# Side-chain changes in a minibinder against YceK

The target is YceK from Lactobacillaceae, and the sequence used here may represent one domain of the protein. Its binding site combines a helical surface, bearing both hydrophobic and charged side chains, with nearby loops and a leucine-rich stretch near the C-terminus.

Target sequence: MDIKQSPVSATDEFKRRIFFALSEPGRYKIVRMLYRVGHEMGCSELNRHVEIDKSTMSYHLRTLREIGLVTTRTQGREKFVQLNVDRINAVLPGLLASL

Starting binder, 79 residues: MTEFEFIREILKLFKKFIKSWEEEAFLLYGFPILKEAYEEVLENIEKSKELSEEEKKELRELAEDFLREVKERRREILS

Backbone model:
């Protein structure tokens, strides 16, 4: 039971998570690439553009998903990643455009 | 992008968003959040094996400037 869950508190917690996520260069580059592309990307394609090893990429994508910055879906052996642009823009307008 | 360029850009980004909270929310949430962001950036500067001592000095100054602006907003709201 979480007795402190209000819309204001949840929004501020999401802002905290965004700043935390972007303070690491691999995650910064992932978010920037997904924003600039403007659609979902396969993990293999994302790896090539960001130049991160597979284990580090998997760890970063898990972090970004748990924070709520991306969604993932699996189709066969491929994982696809999409940035939650509307959610991020709702709490920090202009942040993604500044990347 | 080099580690130096990244840290410089993230500090510039964080500075842009000091006023993204209303005043009461800043005192309760924004200030601790931005102070934590400062601490993470400073730790990354100090732990870096790629940055020269000259680059670390420059980035420390930028990080301190960011913290100073965060503290200045807090002071203005409380005055």
């Amino acid at each position: 039971m979480d007795i402190k869950q209000s819309p204001v508190s949840a929004t501020d917690e999401f802002k905290r998570r965004i700043f935390f996520a972007l303070s690491e260069p691999g995650r910064y580059k992932i978010v920037r690439m997904l924003y600039r592309v403007g659609h979902e990307m396969g993990c293999s394609e994302l790896n090539r553009h960001v130049e991160i090893d597979k284990s580090t990429m998997s760890y970063h994508l898990r972090t970004l998903r748990e924070i709520g910055l991306v969604t993932t879906r699996t189709q066969g052996r491929e994982k696809f990643v999409q940035l939650n642009v509307d959610r991020i823009n709702a709490v920090l307008p202009g942040l993604l455009a500044s990347l | 992008m080099t580690e130096f360029e990244f840290i410089r850009e993230i500090l510039k980004l964080f500075k842009k968003f000091i006023k993204s909270w209303e005043e009461e929310a800043f005192l309760l949430y924004g200030f601790p959040i931005l102070k934590e962001a400062y601490e993470e950036v400073l730790e990354n500067i100090e732990k870096s094996k790629e940055l020269s001592e000259e680059e670390k000095k420059e980035l420390r100054e930028l990080a301190e400037d960011f913290l100073r602006e965060v503290k200045e907003r807090r002071r203005e709201i409380l005055s």

All structures and shifts in binding described here are computed rather than measured. Each design modifies the template, the best binder up to that point, and is compared with it.

## Helix 3 and the end of helix 1

Design 1 makes the change L67I in binder helix 3, where Leu67 has no persistent contact with the target. The change is predicted to leave the binder neither more nor less potent and is not kept. Ile67 also lies away from the interface, which probably explains the indifference.

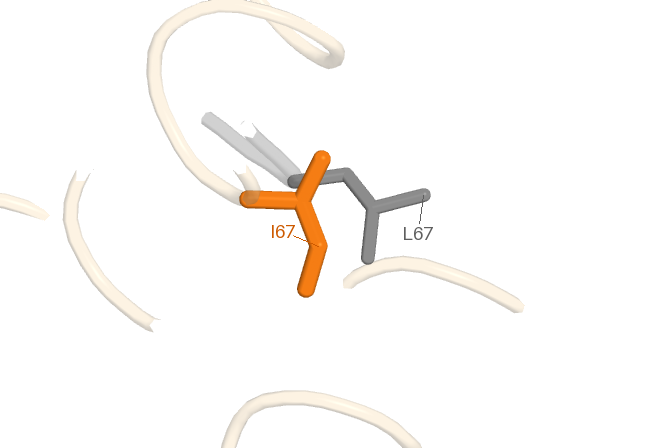
L67I is shown with the old side chain in gray and the new in orange; target residues, blue in other close-ups, are too distant to appear. These views use one predicted model apiece and draw its polar contacts as dashes; the text follows the consensus of the predictions, so the two can differ.

Design 2, F17K, replaces a helix 1 ring that rests against target Leu92 and Leu95. The predicted effect is strongly unfavorable, and the template stands. The lysine still touches target Leu95 and hydrogen-bonds to the backbone of Pro93, but this apparently cannot repay the cost of placing a charge among leucines.

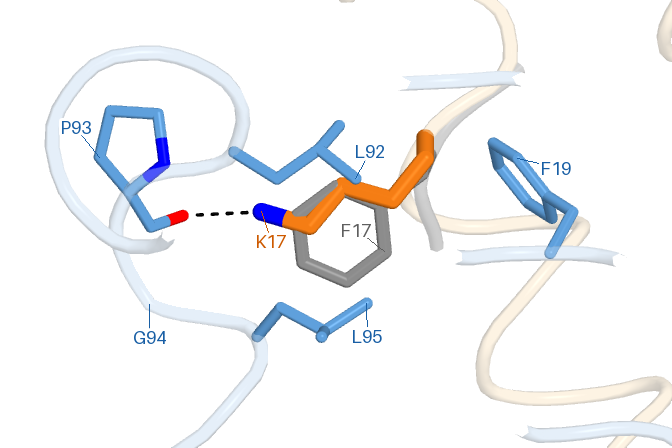
F17K is shown with target Phe19 and Leu92 through Leu95.

Design 3 combines I10V and F17Y. In the template, binder Ile10 contacts target Leu22 and Tyr28, while binder Phe17 meets target Leu92 and Leu95. The pair impairs modelled binding and is dropped. The valine retains only target Tyr28. The tyrosine keeps both leucines and hydrogen-bonds to the target backbone at Pro93, Gly94 and Leu95, and binder Lys16 bonds to target Ser98. Either lost packing or the cost of burying a hydroxyl could be responsible.

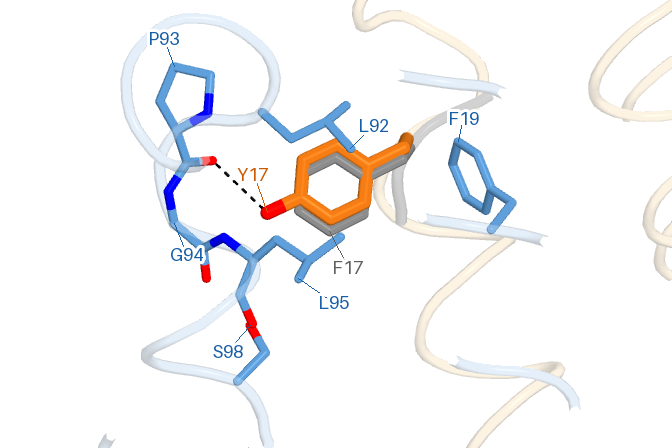
F17Y is shown with target Phe19, Leu92 through Leu95, and Ser98.

## Helix 2 beside target Ser23

Design 4, E40A, removes a glutamate that grazes target Phe20 and Ser23. With this change applied, binding is expected to be maintained, and the template stays. The alanine makes no lasting contact, while binder Lys16 gains a hydrogen bond to target Ser98. The glutamate seems to contribute little.

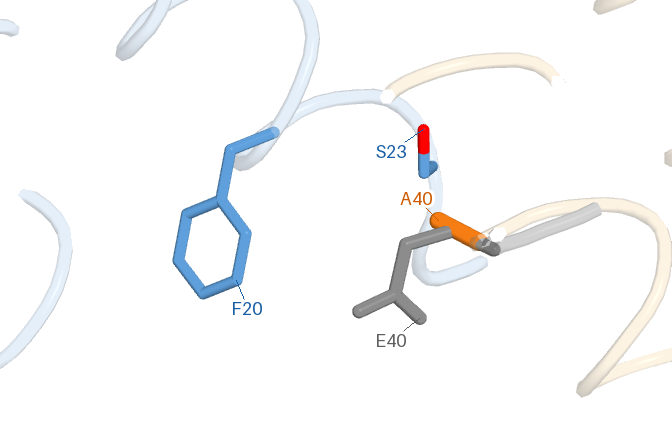
E40A is shown with target Phe20 and Ser23.

Design 5, N44Q, lengthens a side chain that hydrogen-bonds to the backbone of target Ser23. It appears inconsequential for predicted binding and is not adopted. The glutamine only brushes that serine. Binder Lys16 and Tyr29 gain contacts with target Ser98 and Pro7, respectively, and binder Leu34 loses target Phe19. The original bond may be minor, or these shifts may offset its loss.

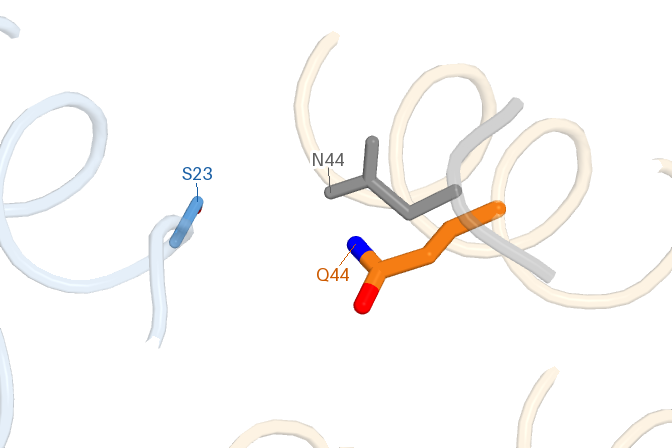
N44Q is shown with target Ser23.

## The contact faces of helices 1 and 2

Design 6, F17P, puts proline in place of the ring lying against target Leu92 and Leu95. It renders the binder far less potent in the model and is discarded. No reliable bound arrangement emerges. Proline lacks a backbone amide hydrogen, so it probably disturbs the helix as well as removing hydrophobic surface.

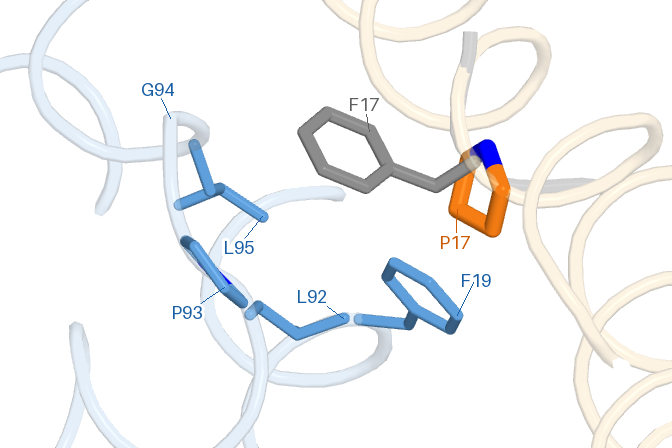
F17P is overlaid on the template's pose, beside target Phe19 and Leu92 through Leu95.

Design 7, K16G, removes a lysine in marginal contact with target Ser98. The computed effect is negligible, and the lysine stays. Glycine has no stable target partner, suggesting that this position matters little to the interface.

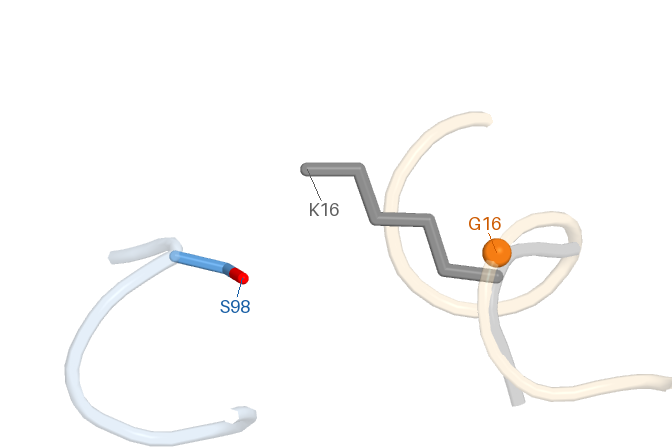
K16G is shown with target Ser98.

Design 8 pairs F6R with I33F. Binder Phe6 lies against target Ser23, Glu24, Pro25 and Tyr28, and binder Ile33 against target Arg16 and Phe19. The pair severely impairs predicted binding and is rejected. The complex cannot be modelled with confidence, so contacts offer no explanation. The arginine might be repelled by target Lys29 and Arg32, or the new ring might crowd target Phe19, but neither change is isolated.

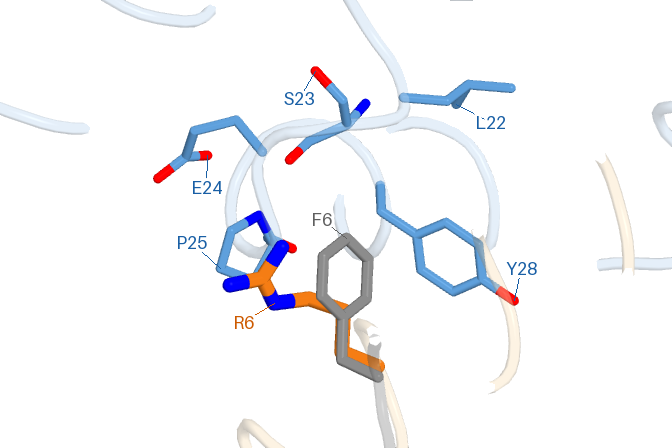
F6R is overlaid on the template's pose, beside target Leu22 through Pro25 and Tyr28.

Design 9 combines I10L and E40N. Binder Ile10 sits against target Leu22 and Tyr28, and binder Glu40 skims target Phe20 and Ser23. With both applied, predicted binding is enhanced, and this design becomes the template. The leucine contacts target Leu22 and Ser23, the asparagine has no steady partner, and binder Lys16 hydrogen-bonds to target Ser98. That bond also forms in designs that bring no gain, so the contacts do not identify the cause.

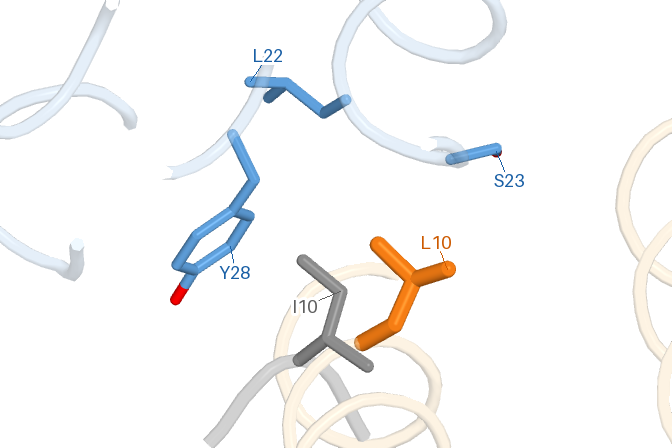
I10L is shown with target Leu22, Ser23 and Tyr28.

## Helix 1 and the loop that follows it

Design 10, W21M, replaces a loop tryptophan that hydrogen-bonds to target Asp12 and leans on Lys15 and Phe19. It appears highly detrimental to computed binding and is not retained. The methionine scarcely reaches target Lys15. Binder Tyr29 and Leu34 lose their contacts with target Asp12 and Phe19, respectively, and helix 1 contacts shift. A flexible thioether probably cannot replace the indole's broad face and hydrogen-bond donor.

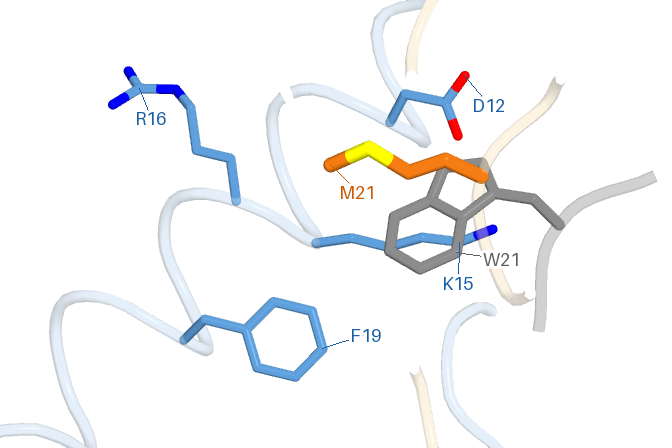
W21M is shown with target Asp12, Lys15, Arg16 and Phe19.

Design 11, F6D, exchanges the ring that covers target Ser23 through Pro25 and Tyr28 for a short acid. The change is predicted to render the binder more potent and enters the template. The aspartate forms a salt bridge with target Arg32 and touches Tyr28 and Lys29. Binder Glu3 and Ile7 now meet target Pro25, and binder Met1 reaches target Arg32, although binder Leu13 loses target Leu99. Charge complementarity likely drives the gain, with neighbors taking over some of the ring's packing.

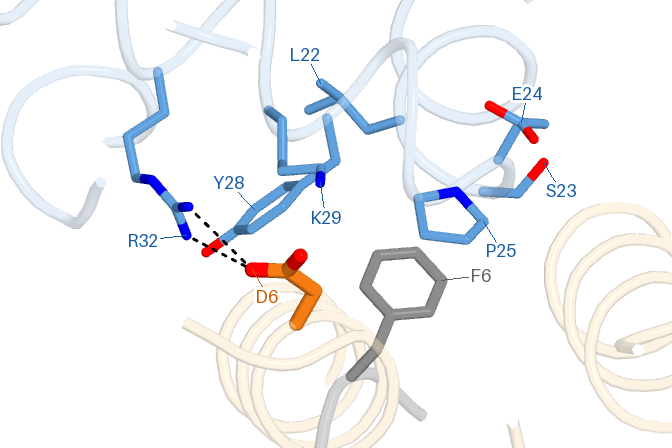
F6D is shown with target Leu22 through Pro25, Tyr28, Lys29 and Arg32.

Design 12, W21N, substitutes a small amide for the tryptophan engaging target Asp12, Lys15 and Phe19. The prediction is unfavorable, so the tryptophan remains. The asparagine only grazes target Lys15, while binder Phe17 and Ala37 gain contact with target Phe19. Asparagine can donate a hydrogen bond, but seems too short to reach the indole's partners.

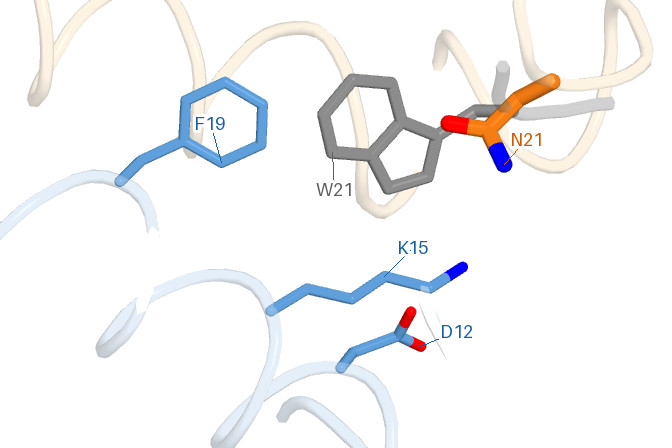
W21N is shown with target Asp12, Lys15 and Phe19.

## The hydrophobic middle of the interface

Design 13, L13F, enlarges a helix 1 side chain that touches target Leu95. It greatly impairs modelled binding and is set aside. The ring contacts target Leu22, Leu95, Ser98 and Leu99, and neighboring side chains also gain contacts, while binder Glu3 loses target Pro25. The contacts do not readily explain so large a drop, though the added bulk may strain the fit.

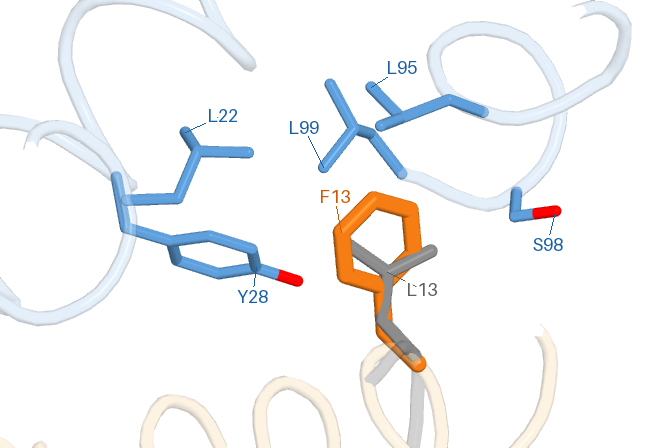
L13F is shown with target Leu22, Tyr28, Leu95, Ser98 and Leu99.

Design 14, L10I, restores the starting residue where the template's leucine now touches only target Tyr28. With this change applied, binding is predicted to be enhanced, giving a new template. The isoleucine contacts target Leu22, Ser23, Pro25 and Tyr28, and binder Ile33 gains target Asp12. Its branched shape apparently fits better alongside binder Asp6. This hints that E40N helps in design 9, but the differing backgrounds leave that unproven.

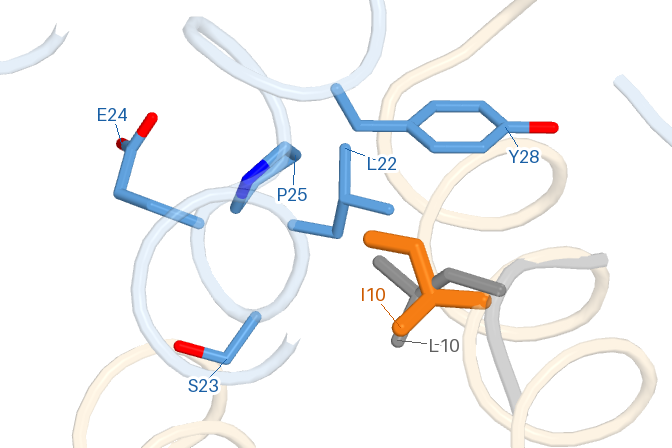
L10I is shown with target Leu22 through Pro25 and Tyr28.

Design 15, L34G, removes a helix 2 side chain resting on target Phe19. It appears inconsequential for computed binding and is not carried forward. Glycine makes no stable contact, but binder Ile18 now meets target Phe19, which, among other small shifts, may compensate.

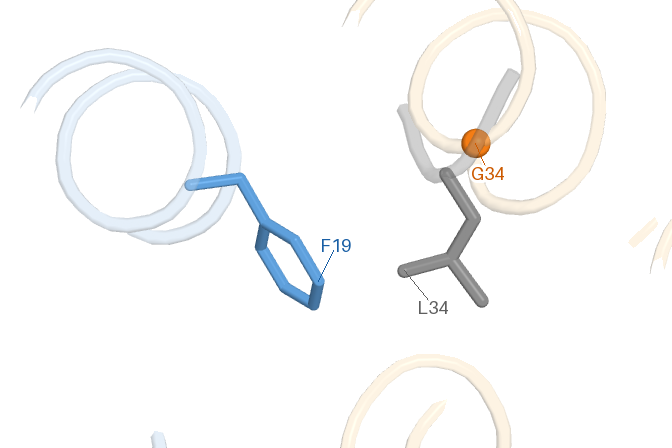
L34G is shown with target Phe19.

Design 16, F17M, replaces a ring that in this template contacts target Gly94 and Leu95. Predicted potency is essentially unchanged, and the template stands. The methionine lies against target Phe19, Leu92 and Leu95, suggesting that a sizable nonpolar side chain suffices without being aromatic.

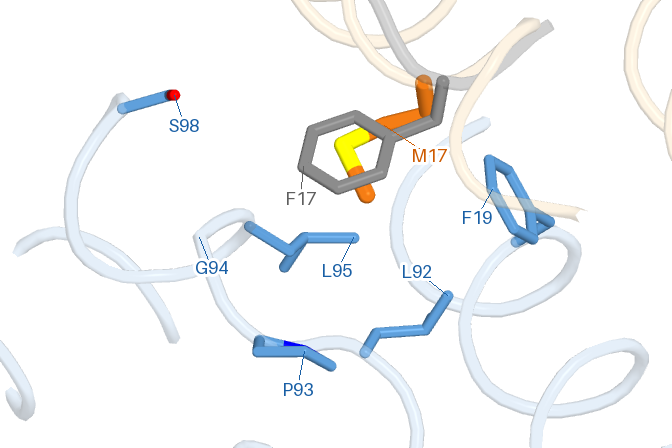
F17M is shown with target Phe19, Leu92 through Leu95, and Ser98.

## The whole interface

The best binder is design 14, which differs from the start by F6D and E40N. It is predicted to bind far better than the starting binder, and its interface is modelled with confidence.

Final sequence: MTEFEDIREILKLFKKFIKSWEEEAFLLYGFPILKEAYENVLENIEKSKELSEEEKKELRELAEDFLREVKERRREILS

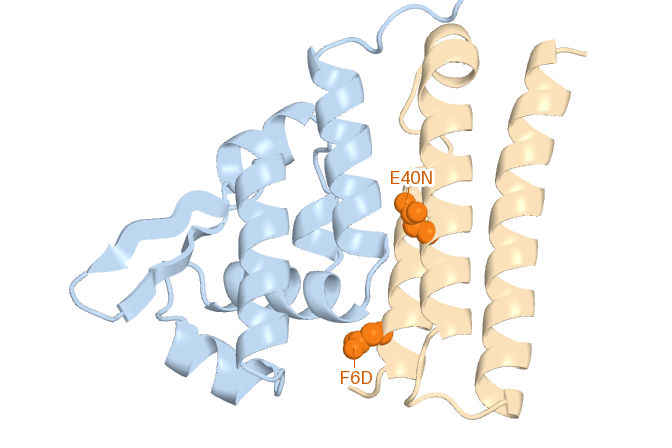
The final complex is shown with the target in pale blue, the binder in pale orange, and the F6D and E40N side chains as orange spheres.

The predictions favor an aspartate at binder position 6, facing target Lys29 and Arg32, followed by a nonpolar stripe along helix 1. This comprises isoleucine at 10 against target Leu22 and Tyr28, leucine at 13, and phenylalanine or methionine at 17 against target Leu95. At binder position 21 they favor tryptophan, which spans target Asp12, Lys15 and Phe19. Binder Phe14 and Ile33 also contact target Phe19, and binder Glu36 pairs with target Arg16, but none is varied alone.

Binder positions 16, 34, 44 and 67 tolerate the changes tried, and the contribution of Asn40 is unresolved. The predictions disfavor lysine or proline at 17, smaller side chains at 21, a bulky ring at 13, and the combination of arginine at 6 with phenylalanine at 33.